Biochemist: The target is a GPW/gp25 family protein from Actinomycetes: MDLASGAMLLRQSVWIILVTEPGERLMRPDFGCGLRRFLSAPNTPGTRAAIARAVEDALSVWEPRITLSAVDVSPGVDPTLAVITVSYTHVRDGSAADLRIAVPVGTARTTGV

The starting minibinder is: SRLEAYQKMKQAALDFLDEVRRRNGTGEVSERELRRFQRRVLRERGSEFRRQGFSPARTREILRKMVAVLAAQ

Co-folded model of the target and the binder:
């Protein structure tokens, strides 16, 4: 496995962990991040902190070949989105990478009755 | 911090797999070796991890998963 191929596979692994719900993998029912539980949560700093913790926990457990440098969760331009930026280094060679995804969350007006 | 605790667990798992490879010639880990490794980590660092919010049961679960993922590589 060369370094370019390994870096692509590692980035793909990070992405898969973030978008997978526990229970989607029959052979690994606890694999994933579980971000769908935030679909009905308001896009507040508290919700975004909870998302960051979920990302940290999932990646630390399921992708030990990386060292997390930072997980940032900020509101999207679209208020129904939270933007997750994961910054990490590869354990074996120290190379840095990041990955950015947008995930849906609830709106305060939907839950504010 | 919790990230530091995860990093220490990860380093312990990496060191363990290097030890297994040196002794056995492969990265294959028996349940007996894994349980001994888990007990060793908890003995050495368990109270530190507990202070960061990781129960002994949670720590064993995390170490098992880390070893499984790292051994598959």
């Amino acid at each position: 496995m060369d370094l370019a191929s390994g870096a692509m596979l590692l980035r793909q692994s990070v992405w898969i962990i973030l978008v997978t719900e526990p229970g989607e993998r029959l052979m690994r029912p606890d694999f994933g991040c579980g971000l769908r539980r935030f679909l009905s949560a308001p896009n507040t700093p508290g919700t975004r902190a909870a998302i960051a913790r979920a990302v940290e926990d999932a990646l630390s457990v399921w992708e030990p070949r990386i060292t997390l440098s930072a997980v940032d969760v900020s509101p999207g331009v679209d208020p129904t989105l939270a933007v997750i930026t994961v910054s990490y280094t590869h354990v074996r060679d120290g190379s840095a990478a990041d990955l950015r995804i947008a995930v849906p969350v609830g709106t305060a007006r939907t839950t504010g009755v | 911090s919790r990230l530091e605790a995860y990093q220490k667990m990860k380093q312990a798992a990496l060191d363990f797999l290097d030890e297994v490879r040196r002794r056995n010639g492969t990265g294959e880990v028996s349940e007996r070796e894994l349980r001994r490794f888990q007990r060793r980590v908890l003995r050495e660092r368990g109270s530190e991890f507990r202070r960061q919010g990781f129960s002994p049961a949670r720590t064993r679960e995390i170490l098992r998963k880390m070893v499984a993922v790292l051994a598959a590589q």

Structural biologist: All the structures and effects we discuss are model predictions, untested by experiment.

Biochemist: The first round makes R2Q and L3K in the binder's helix 1 and K65Q in helix 3. The starting design has no reliable pose, so the old contacts are unknown. Should this combination be avoided?

Structural biologist: Yes, predicted binding drops. The variant has no reliable pose either, so contacts cannot explain why. The starting design remains the parent, the design on which the next substitutions are made.

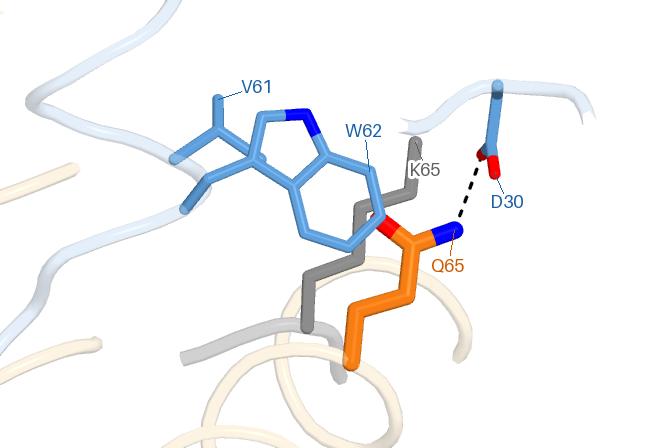
K65Q is shown with target D30, V61 and W62, with the old side chain gray, the new one orange and target residues blue. These views use one predicted model apiece and draw its polar contacts as dashes; the discussion ignores those that don't recur across predictions.

Biochemist: Next come L3I, K10Q and D18E, all in helix 1, again with unknown old contacts. What is the consequence for target engagement?

Structural biologist: Probably stronger engagement, and this becomes the parent. A defined pose emerges, with binder I3 against target E56 and A70. Binder Q10 hydrogen-bonds to the backbone of target P64 and I66, and both touches and hydrogen-bonds to T67. Binder E18 makes no lasting contact. Glutamine's amide plausibly suits that exposed backbone, but no single substitution can take the credit.

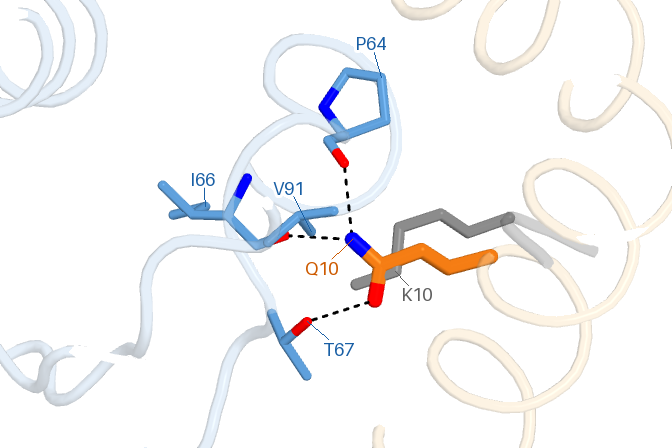
K10Q is shown with target P64, I66, T67 and V91.

Biochemist: In this parent, binder K65 forms a salt bridge with target D30 and rests on V61 and W62. How does K65Q alone alter the interaction?

Structural biologist: The predicted interaction is greatly diminished, and the pose becomes uncertain. Glutamine gives up the charge, and its polar tip probably offers the valine and tryptophan little in return.

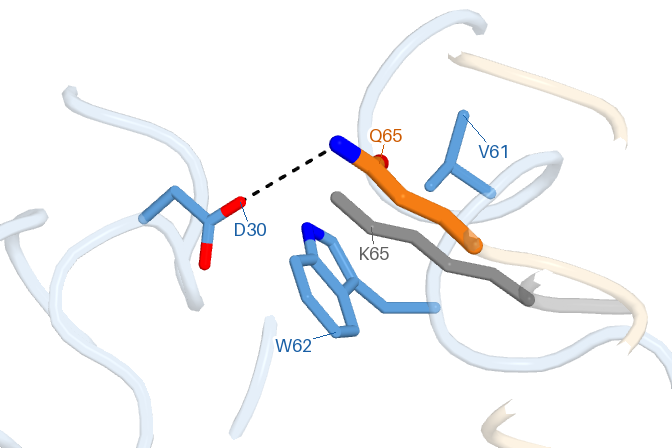
K65Q is shown beside target D30, V61 and W62.

Biochemist: Binder Y6, in helix 1, hydrogen-bonds to target D57 and lies against D57 and S60. True or false: relative to the parent, Y6F would favor binding.

Structural biologist: False; it is predicted to disfavor binding strongly, leaving no dependable pose. Phenylalanine keeps the ring and lacks only the hydroxyl, which suggests that the hydrogen bond matters.

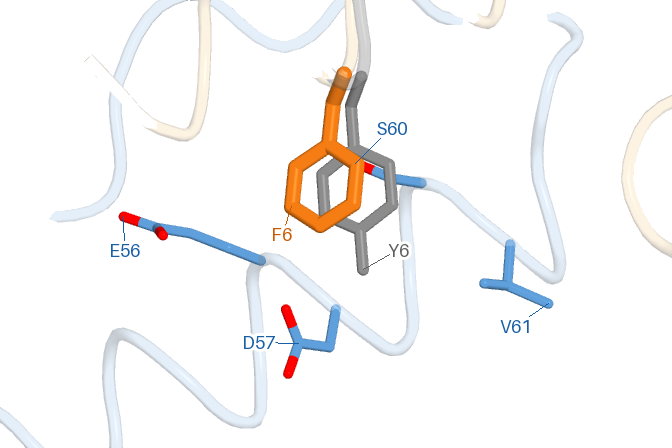
Y6F is shown with target E56, D57, S60 and V61.

Biochemist: Binder R2 makes a salt bridge with target D57 but also touches the similarly charged target R53. Evaluate R2L: better binder, worse binder, or equivalent?

Structural biologist: A far worse binder in the prediction, with no settled placement. Leucine removes any repulsion from the neighboring arginine, but losing the salt bridge apparently costs more.

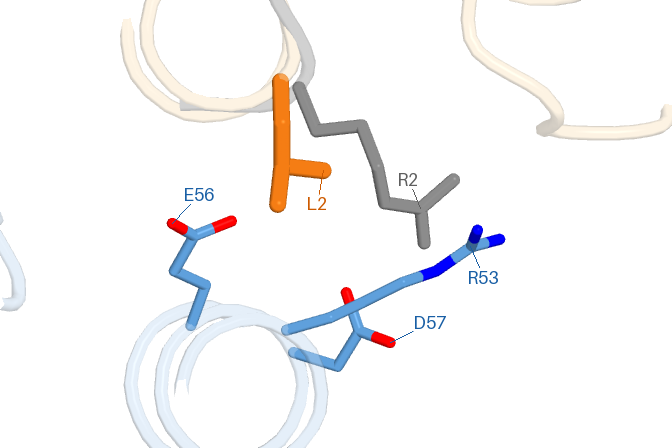
R2L is overlaid on the parent's pose beside target R53, E56 and D57.

Biochemist: Binder Q10 hydrogen-bonds to target T67 and the backbone of P64 and I66. Should Q10T be avoided?

Structural biologist: Yes, modelled binding drops, and the pose is no longer clear. Threonine can form hydrogen bonds too, but is probably too short to span the same partners.

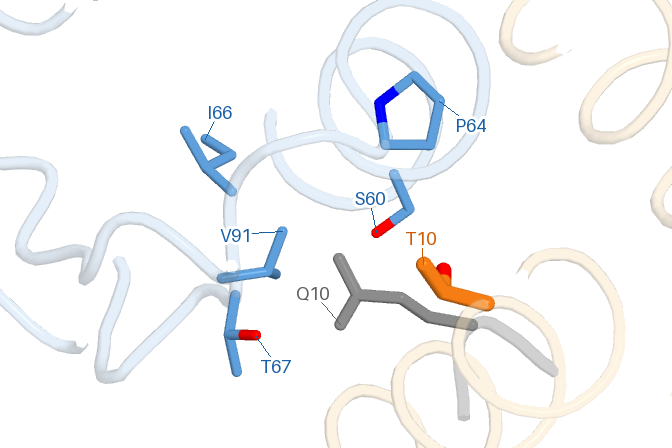
Q10T is shown with target S60, P64, I66, T67 and V91.

Biochemist: Binder R58, in helix 3, only grazes target V61. Predict the consequence of R58E for engagement.

Structural biologist: Probably much weaker engagement, with no trustworthy pose. So faint a contact doesn't explain that. The charge reversal might be unwelcome near an acidic target surface, but that is conjecture.

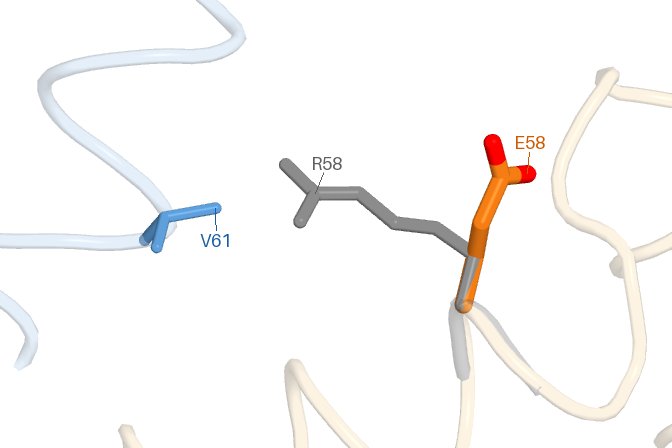
R58E is overlaid on the parent's pose beside target V61.

Biochemist: Back to binder R2, which pairs with target D57 and touches R53. How does R2A alter the interaction?

Structural biologist: The computed interaction is sharply diminished, and the binder finds no definite position. A small side chain fails as the bulkier leucine does, pointing again to the missing salt bridge.

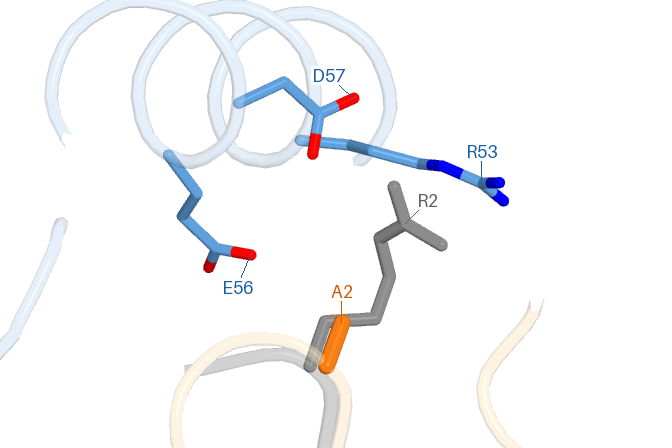
R2A is overlaid on the parent's pose beside target R53, E56 and D57.

Biochemist: True or false: R2D, replacing that same arginine next to target R53 and D57, would favor binding.

Structural biologist: False; it is expected to disfavor binding heavily, and no clear pose results. Aspartate could in principle pair with target R53, but it would also face D57. All three replacements fit a need for positive charge here.

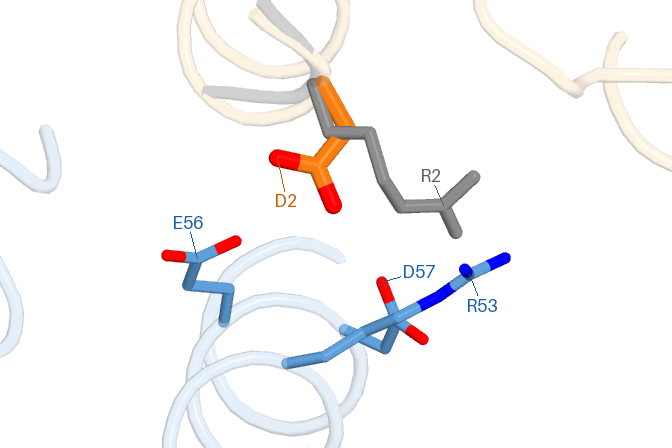
R2D is overlaid on the parent's pose beside target R53, E56 and D57.

Biochemist: Binder R23, in helix 1, has no consistent contact with the target. Is R23E better, worse, or equivalent?

Structural biologist: Far worse, by prediction, and the pose becomes unreliable. Interface contacts offer no explanation, though the binder's own fold or overall charge could be involved.

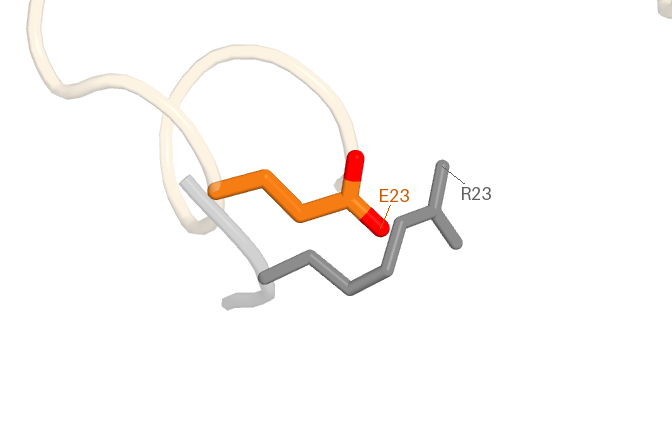
R23E is shown with no target residue close enough to draw.

Biochemist: Binder I3 sits against target E56 and A70. Should I3T be avoided?

Structural biologist: Yes, predicted binding falls, and the placement is uncertain. Threonine keeps isoleucine's branched shape but is smaller and more polar, so it likely covers that patch less well.

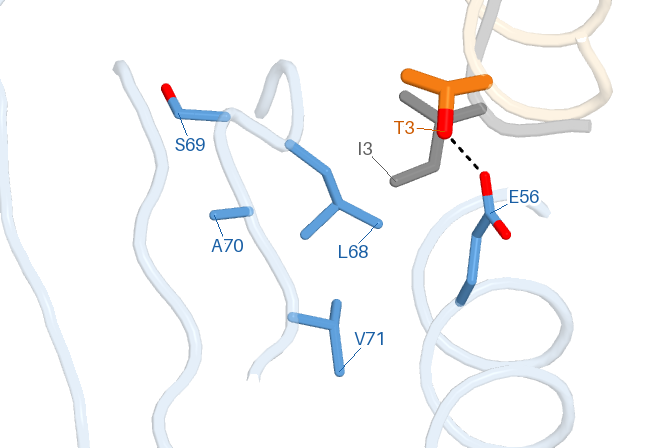
I3T is shown with target E56, L68, S69, A70 and V71.

Biochemist: Binder K65 still pairs with target D30 and leans on V61 and W62. What does K65I do to engagement?

Structural biologist: Probably much stronger engagement, and this becomes the parent. I65 keeps the contacts with target V61 and W62 without the salt bridge, and binder Y6 now reaches target V61 too. Binder Q7 loses a hydrogen bond to the backbone of target L68, and binder Q10 no longer packs against target T67.

The likely lesson is that this patch rewards hydrophobic surface. Glutamine and isoleucine both surrender the charge, but only isoleucine seems to repay the loss with a better nonpolar fit.

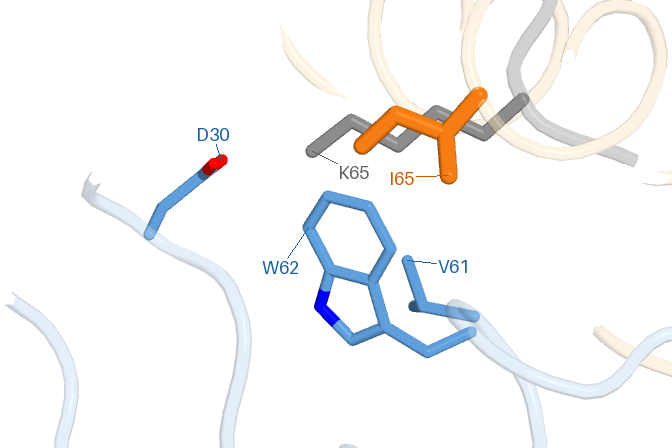
K65I is shown with target D30, V61 and W62.

Biochemist: Binder V20, in helix 1, makes no lasting target contact. How does V20A alter the interaction?

Structural biologist: The modelled interaction is diminished. Alanine makes no lasting contact either, so the cause looks indirect, perhaps looser packing within the binder.

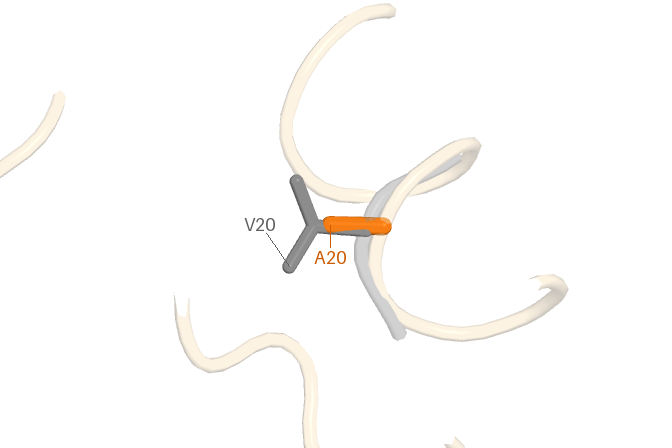
V20A is shown with no target residue close enough to draw.

Biochemist: In the current parent, binder I3 touches target E56. True or false: I3E would favor binding.

Structural biologist: False; it is predicted to disfavor binding. Binder E3 holds no steady contact, plausibly because target E56 repels it. Together with threonine, this suggests a preference for a nonpolar side chain.

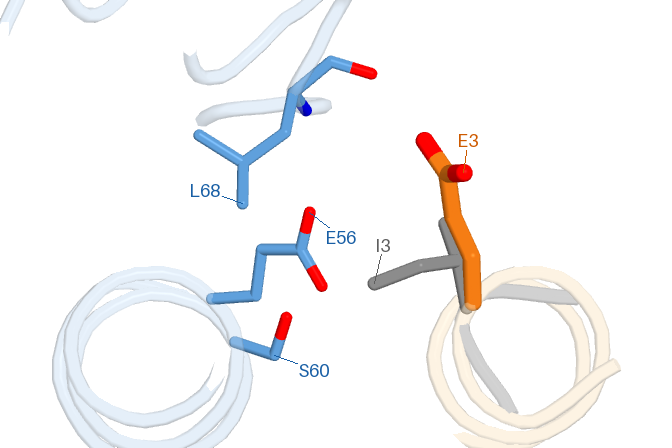
I3E is shown with target E56, S60 and L68.

Biochemist: Binder Q10 now rests on target P64 while hydrogen-bonding to T67 and the backbone of P64 and I66. Evaluate Q10R: better, worse, or equivalent?

Structural biologist: A far worse binder, as computed. Arginine keeps those same contacts, so they don't explain the drop, but binder L14 loses its contact with target V91. The longer, charged side chain may disturb the neighboring fit. With threonine also losing, glutamine looks well matched in size.

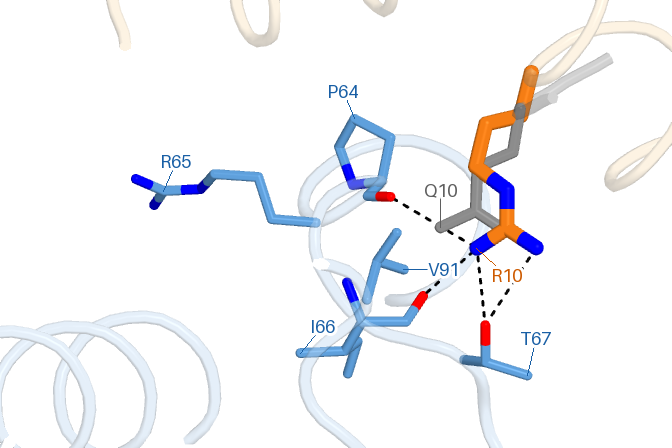
Q10R is shown with target P64, R65, I66, T67 and V91.

Biochemist: The next round combines Y6Q, Q7E and L70F. Binder Y6 hydrogen-bonds to target D57 and touches D57, S60 and V61. Binder Q7 touches target T67, and binder L70, in helix 3, touches target P64. Should this set be avoided?

Structural biologist: Yes, expected binding drops steeply, and no convincing pose remains. Losing the tyrosine is a reasonable suspect given Y6F, but the added charge at 7 or bulk at 70 could also contribute.

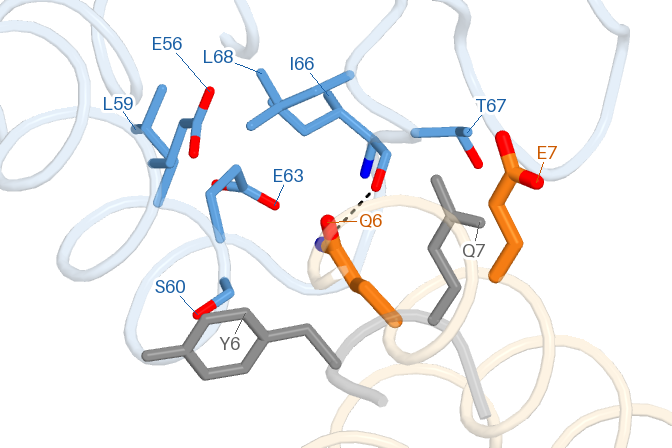
Y6Q and Q7E are shown with target E56, L59, S60, E63, I66, T67 and L68.

Biochemist: Binder A68, in helix 3, has no stable contact with the target. Predict the consequence of A68E.

Structural biologist: Probably stronger engagement, and this becomes the parent. E68 forms a salt bridge with R28 in a target loop. Glutamate apparently supplies the reach and charge to gain a partner beside the hydrophobic patch.

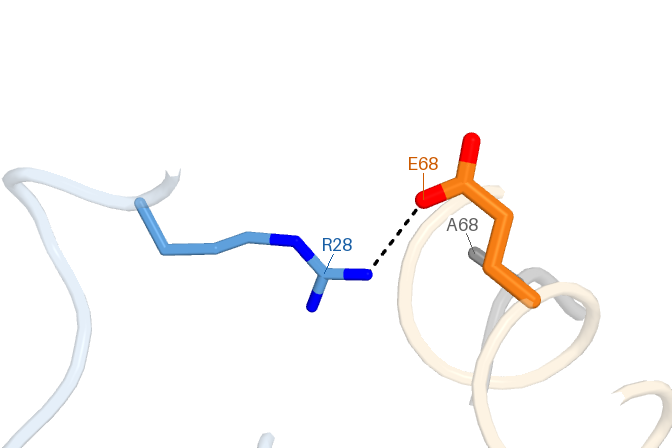
A68E is shown with target R28.

Biochemist: Binder M66, also in helix 3, lies against target P64. How does M66T alter the interaction?

Structural biologist: The predicted interaction is greatly diminished. Threonine still touches target P64, so a lost partner isn't the explanation. Methionine's long, flexible, nonpolar chain may fill the space better or support the binder's own packing.

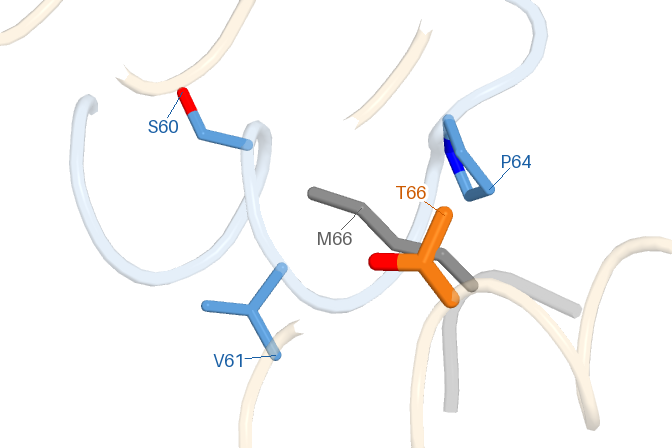
M66T is shown with target S60, V61 and P64.

Biochemist: Which design comes out best overall?

Structural biologist: The one carrying L3I, K10Q, D18E, K65I and A68E. It is predicted to bind far better than the start, with a confidently modelled interface.

Its sequence is: SRIEAYQKMQQAALDFLEEVRRRNGTGEVSERELRRFQRRVLRERGSEFRRQGFSPARTREILRIMVEVLAAQ

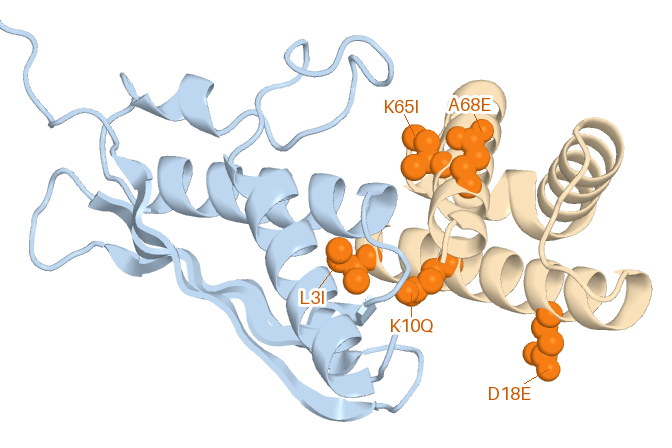
The whole final complex is shown with the target pale blue, the binder pale orange and side chains that differ from the start as orange spheres.

Biochemist: What does this target want from a binder?

Structural biologist: The predictions favor an interface built from helices 1 and 3. On helix 1, they favor arginine at 2 and tyrosine at 6, both engaging target D57, and glutamine at 10 for the backbone of target P64 and I66. Nonpolar binder I3 and L14 flank these, against target E56 and V91 respectively.

On helix 3, they favor a largely hydrophobic face, with isoleucine at 65 on target V61 and W62 and methionine at 66 on target P64, plus glutamate at 68 for target R28. Binder I62, V69, L70 and Q73 extend the packing across target V61, P64 and R65, though none is varied alone. Binder E61 sits near the like-charged target D30, at an unknown cost.

The predictions disfavor removing the positive charge at binder position 2 or the hydroxyl at 6, shortening or enlarging the side chain at 10, and putting polar residues at 3, 65 or 66. They also caution against shrinking binder V20 or reversing the charge of R23 or R58, even though these make little or no contact with the target.